# Substitutions in a minibinder against a Campylobacterales hydrolase

The target was a hydrolase from Campylobacterales, possibly a single domain of the protein: MKRTLFLLICASFLFISCASTQKKQISAPKKLYTKLKYQNTNISTALLHYFNTHRDISYKLGGNTNKVQDCSSFVQKAFKQSLNISLPRTTYYQAKRGFFINKKDLQTGDLVFFKPSKKYRHVGIYLKNKKFMHISSSKGVIISSLNNVFWAKYYWKSKRVIPINTK

The starting design was a 74-residue minibinder: EDDKAERKAFLEALMGLADKHPDDEKVMHLLMAKGEALEDGEVPIEEVRRDIEEKFTPEQRKEFEEFYEEKLKK

None of these binders was made or assayed, and every structure and binding effect below is a prediction.

Residues numbered above 100 belong to the target, and the rest to the binder. The site included a helical stretch bearing Val149, Phe150, Trp151, Lys153 and Tyr154, strand residues Lys139 and Ser144, and loop residues such as Pro116, Tyr120, Ser137, Ser138 and Asn148. The binder's first helix lay against Val149, Lys153 and Tyr154, while its second ran from Pro116 and Tyr120 past Phe150 toward Asn148 and Lys139. Each trial was compared with the parent sequence, the best design up to that point.

## Trial 1: M28E/A37E/E42Y

In the second helix, Met28 rested against Pro116, Tyr120 and Tyr154, and Ala37 grazed Lys139. Glu42, in the following loop, formed a salt bridge with that lysine.

The combination was strongly disfavored by the calculation, and no reliable complex emerged. Placing a carboxylate among nonpolar rings and removing a salt bridge could both have been costly, but their effects could not be separated.

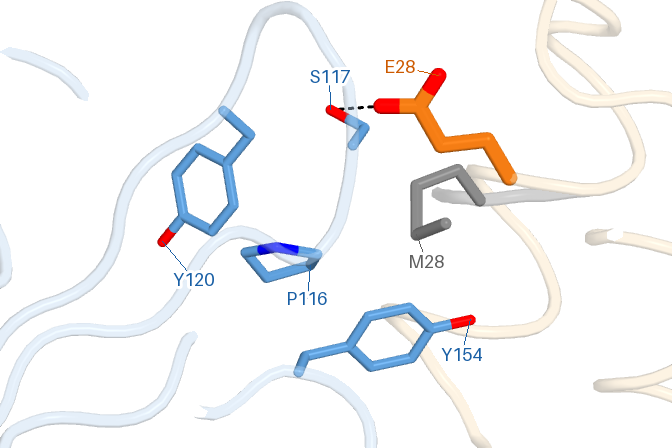
M28E near Pro116, Ser117, Tyr120 and Tyr154, with the old side chain in gray, the new one in orange and target residues in blue. Throughout, dashed lines are the polar contacts of just the one model drawn; some don't hold up in repeat predictions, and the text doesn't count them.

## Trial 2: M32L

Met32, in the second helix, lay against Tyr120 and Phe150 and made a backbone hydrogen bond to Ser137.

Predicted binding was essentially unchanged, and the parent sequence was retained. Leucine kept the aromatic contacts and reached Pro116, although the Ser137 bond disappeared. A nonpolar side chain of similar size apparently served about as well.

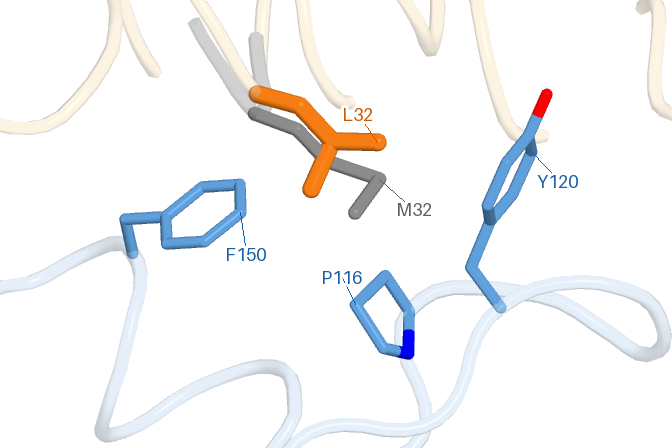
M32L with Pro116, Tyr120 and Phe150.

## Trial 3: K8M/A33R/E42D

Lys8, in the first helix, leaned on Val149. Ala33, in the second, made a backbone hydrogen bond to Ser138, and Glu42 paired with Lys139.

This variant came out ahead in the prediction and became the parent sequence. Met8 kept the Val149 contact, Arg33 kept the backbone bond, and Asp42 nestled against Lys139 while preserving the salt bridge. Methionine may suit a valine neighbor better than lysine does, and the shorter acid may fit more snugly, but no single substitution could be credited.

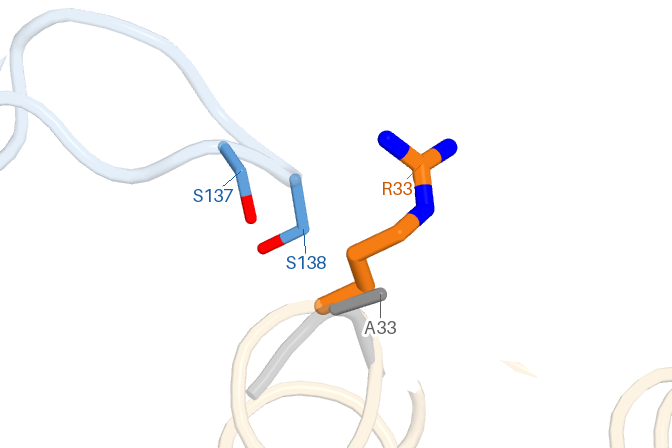
A33R with Ser137 and Ser138.

## Trial 4: E39I

Glu39, late in the second helix, lay against Asn148 and Val149, hydrogen-bonding to the former and to the backbone of the latter.

The calculation was indifferent to the substitution, so it was not carried forward. Ile39 only brushed Asn148, but Asp40 gained a hydrogen bond to that residue and Met28 reached Ser117. Either these contacts compensated, or the glutamate's bonds had been worth little.

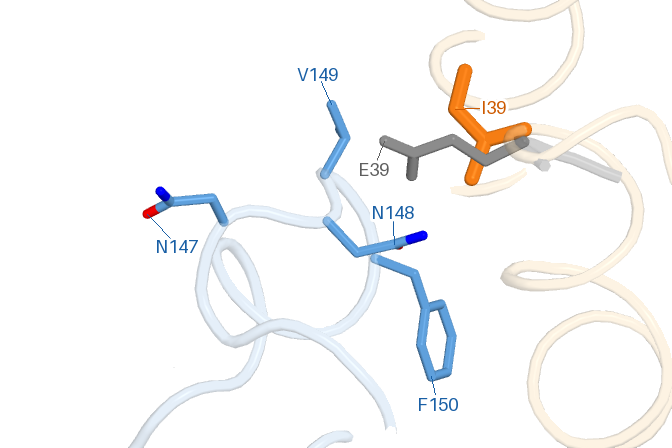
E39I with Asn147, Asn148, Val149 and Phe150.

## Trial 5: A18I

Ala18, in the first helix, had no persistent contact with the target.

Isoleucine was predicted to weaken binding greatly and was dropped. It made only glancing contact with Tyr154, which gained Leu31 as a neighbor and lost Met28. The added bulk may have disturbed the fit of the helices around this tyrosine.

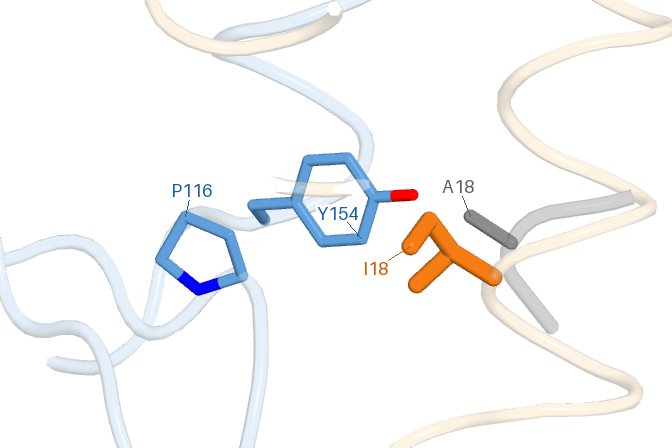
A18I with Pro116 and Tyr154.

## Trial 6: L31S

Leu31, in the second helix, sat against the ring of Phe150.

Serine was computed to be highly unfavorable. It scarcely reached Phe150, and Glu36 no longer rested on Trp151. The small polar side chain probably left a gap over the ring and loosened the neighboring interface.

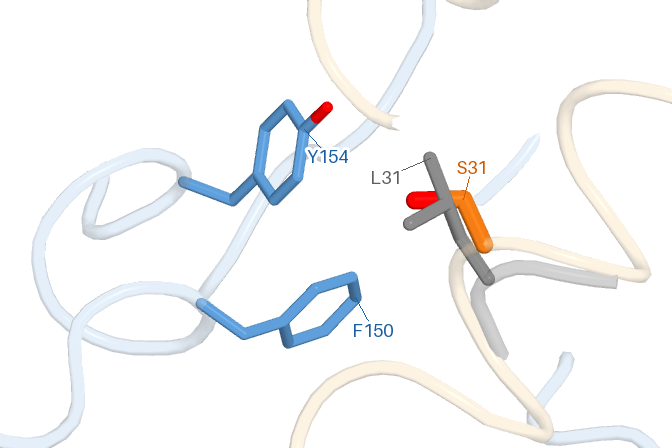
L31S with Phe150 and Tyr154, the old binder laid onto the new pose.

## Trial 7: E25G/R33K/E39K

Along the second helix, Glu25 touched Lys119, Arg33 made its backbone bond to Ser138, and Glu39 engaged Asn148 and Val149.

The variant came out far behind in the prediction, with no dependable binding mode. Removing two acids made the binder more positive opposite a lysine-rich site, and glycine may have destabilized the helix. This trial alone could not assign the loss.

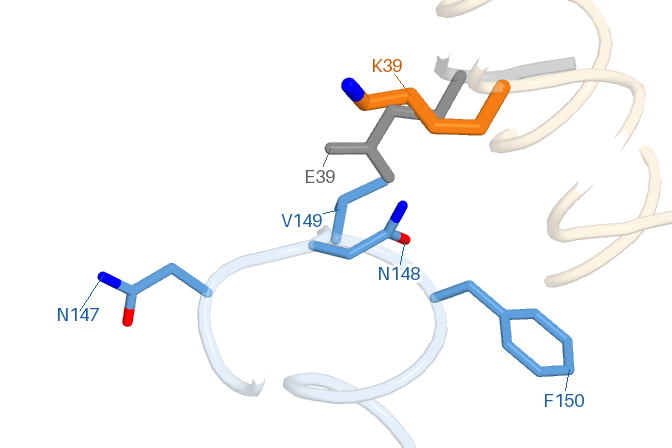
E39K, one of the substitutions in this trial, with Asn147, Asn148, Val149 and Phe150.

## Trial 8: M28R

Met28 lay among Pro116, Tyr120 and Tyr154.

The calculation disfavored arginine. The new side chain hydrogen-bonded to the Pro116 backbone and touched Ser117, while Asp23 gained a salt bridge to Lys118. However, Arg28 engaged neither tyrosine, and the polar gains apparently did not repay the lost nonpolar fit.

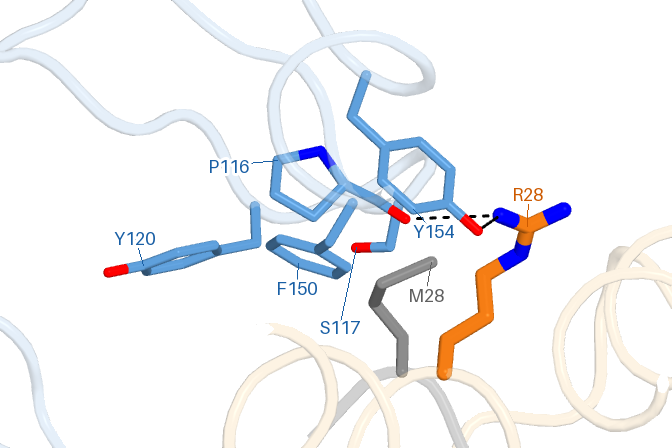
M28R with Pro116, Ser117, Tyr120, Phe150 and Tyr154.

## Trial 9: E39K

This substitution, now made alone, reversed the charge of the residue hydrogen-bonded to Asn148 and the Val149 backbone.

It was predicted to weaken binding severely, and the binder could not be placed reliably. E39K was therefore sufficient to account for a loss like that in trial 7. Since isoleucine had been tolerated, the missing hydrogen bonds were an unlikely cause. A long, positive side chain facing a basic site was more plausible.

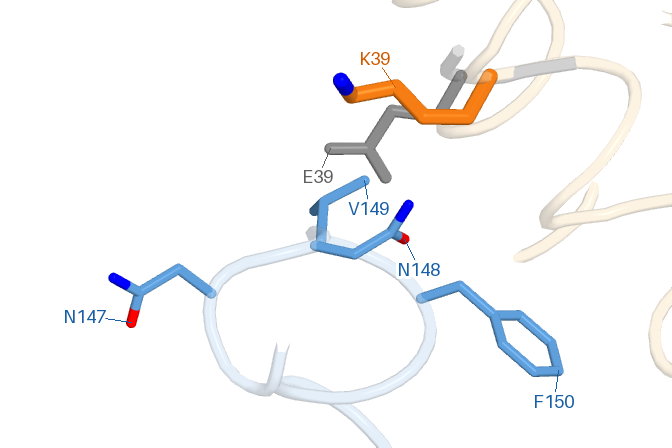
E39K with Asn147, Asn148, Val149 and Phe150.

## Trial 10: M15I/M32Q/D51K

In the parent sequence, Met15 of the first helix spanned Val149, Phe150, Lys153 and Tyr154. Met32 touched Pro116, His122 and Phe150 and made a backbone bond to Ser137. Asp51, in the third helix, had no lasting target contact.

Together, the substitutions were computed to be very unfavorable. Ile15 retained only Lys153, Gln32 retained only Phe150, and Met28 lost Tyr120, while Lys51 stayed clear of the target. Thinner nonpolar coverage was a likely cause, although the charge reversal could also have contributed.

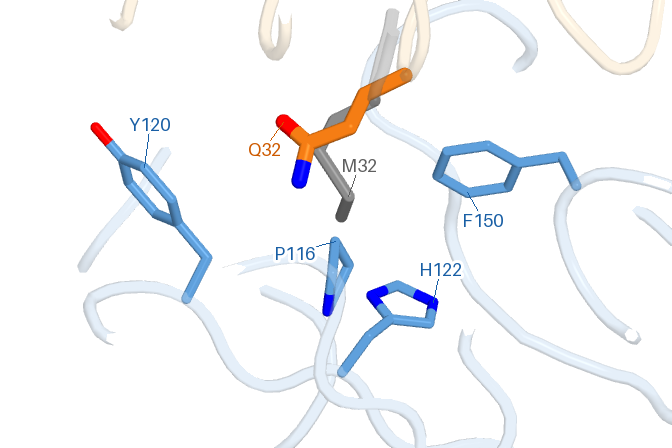
M32Q with Pro116, Tyr120, His122 and Phe150.

## Trial 11: M15Y

Met15 stretched across Val149, Phe150, Lys153 and Tyr154 on the target's helical surface.

Tyrosine was heavily disfavored by the calculation, which gave no trustworthy complex. A broad, rigid ring probably could not occupy the space that the slender, flexible methionine had filled.

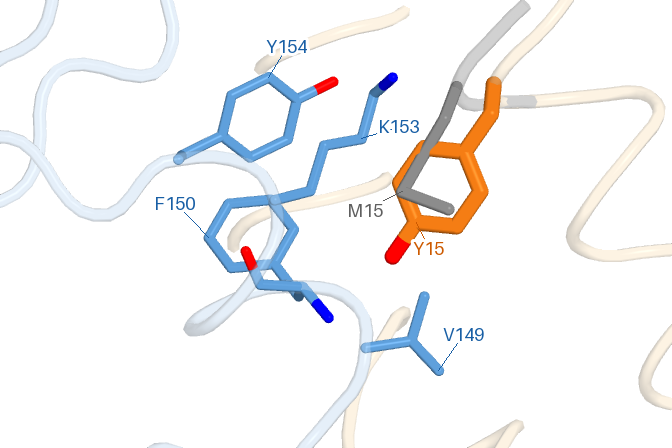
M15Y with Val149, Phe150, Lys153 and Tyr154.

## Trial 12: H29E/L31F/R33A

In the second helix, His29 lightly touched Tyr120, Leu31 covered Phe150, and Arg33 bonded through its backbone to Ser138.

This set fell far behind in the prediction and yielded no credible placement. Phe31 may have crowded Phe150, and alanine at position 33 had been compatible with the starting complex. Still, none of these substitutions was examined alone.

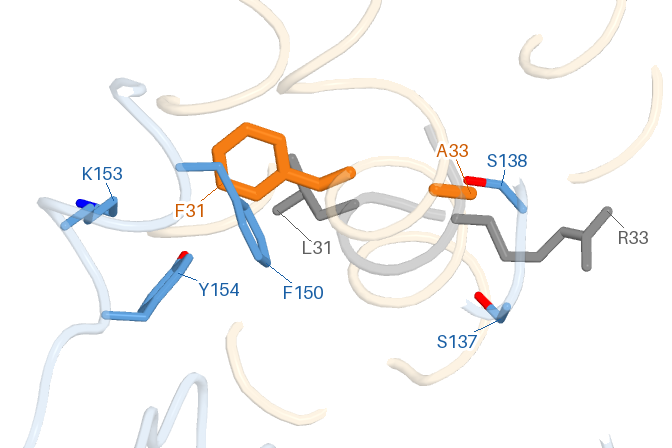
L31F and R33A with Ser137, Ser138, Phe150, Lys153 and Tyr154.

## Trial 13: E12Y

Glu12 lay in the first helix between Met8 and Met15, without a regular target partner.

Tyrosine was predicted to strengthen binding, and the variant became the parent sequence. Its ring settled against Val149, alongside Met8, Leu11 and Met15. It probably extended the nonpolar cover over that valine from a position with room to spare.

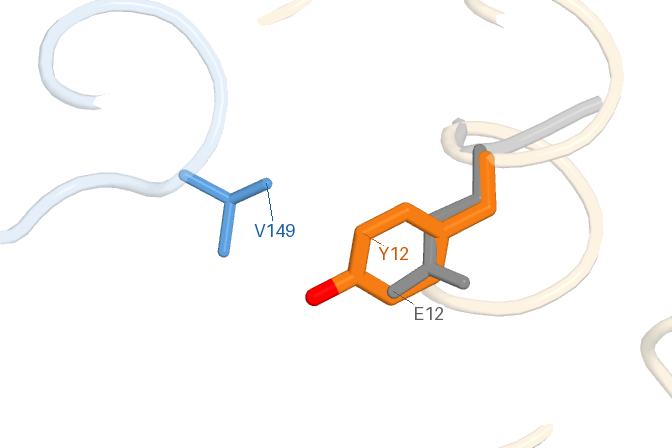
E12Y with Val149.

## Trial 14: M15T/D23E/A37G

Met15 now contacted Val149 and Lys153. Asp23, in the loop after the first helix, skimmed Lys118, and Ala37 skimmed Lys139.

The combination was computed to be unfavorable and was not kept. Thr15 held Lys153 but lost Val149, Glu23 had no stable contact, and Gly37 remained marginally near Lys139. Glu25 gained a salt bridge to Lys119. The shorter reach at position 15 may have mattered, as may glycine's poor helix propensity.

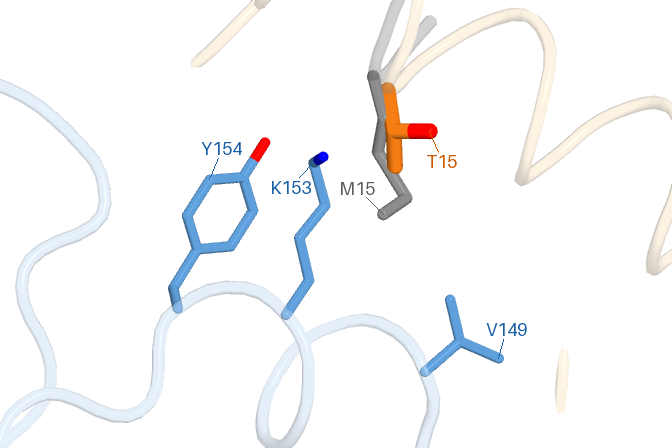
M15T with Val149, Lys153 and Tyr154.

## Trial 15: E39A

Glu39 still lay against Asn148 and Val149 and hydrogen-bonded to both.

Alanine was favored by the calculation and entered the parent sequence. It only grazed Asn148, Val149 and Phe150, but Asp40 and the Glu36 backbone gained hydrogen bonds to Asn148, and Met15 regained Phe150. A small, helix-favoring residue may have let its neighbors seat more closely. That would also fit the neutral result for the bulkier isoleucine and the large predicted loss with lysine.

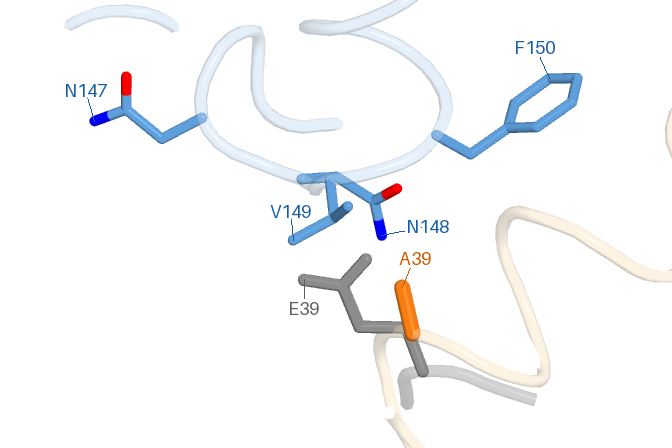
E39A with Asn147, Asn148, Val149 and Phe150.

## Trial 16: M28F

Met28 remained in contact with Pro116, Tyr120 and Tyr154.

Phenylalanine came out far behind in the prediction. It touched Ser117 and Tyr120 but lost Pro116 and Tyr154. Nonpolar character alone was evidently insufficient, and, as with arginine, the larger side chain seemed unable to follow methionine's path between the target's loop and helix.

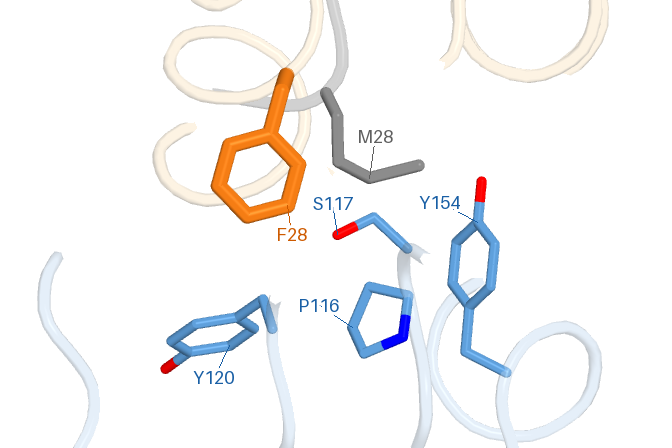
M28F with Pro116, Ser117, Tyr120 and Tyr154.

## The resulting design

The best design, from trial 15, carried K8M/E12Y/A33R/E39A/E42D: EDDKAERMAFLYALMGLADKHPDDEKVMHLLMRKGEALADGDVPIEEVRRDIEEKFTPEQRKEFEEFYEEKLKK

It was strongly favored over the starting design by the calculation, and its interface was modelled with confidence.

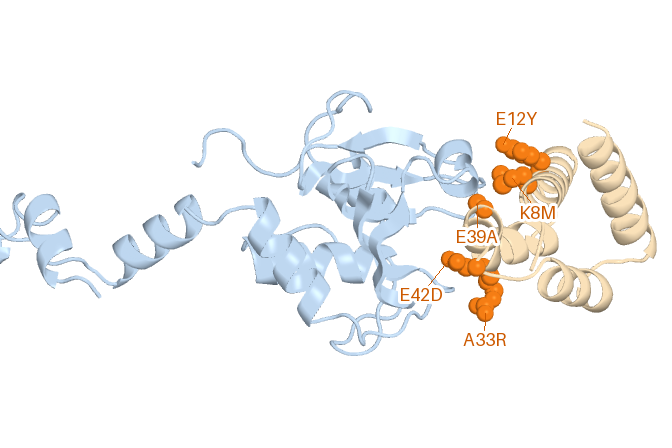
The whole final complex, with the target in pale blue, the binder in pale orange and side chains that differ from the start as orange spheres.

## What this target wants from a binder

The predictions favored a closely fitted nonpolar center: Met15 across Val149, Phe150 and Lys153, Met28 among Pro116, Tyr120 and Tyr154, and Leu31 on Phe150. Position 32 accepted methionine or leucine near Tyr120. Around Val149, where Met8 and Leu11 also sat, there was room for tyrosine at position 12.

Polar contacts bordered this center. In the final model, Asp19, Glu25 and Asp42 formed salt bridges with Lys153, Lys119 and Lys139, respectively. Glu36 hydrogen-bonded to Ser144, Trp151 and Asn148, and Asp40 to Asn148. These roles were inferred from contacts rather than from single substitutions. Position 39 was best served by alanine, even at the price of its own hydrogen bonds.

The calculations argued against tyrosine at 15, added bulk at 18, arginine or phenylalanine at 28, serine at 31 and lysine at 39. They favored preserving the fit of the central side chains, keeping acids opposite the target's lysines, and adding nonpolar contact at the edge, where there was space for it.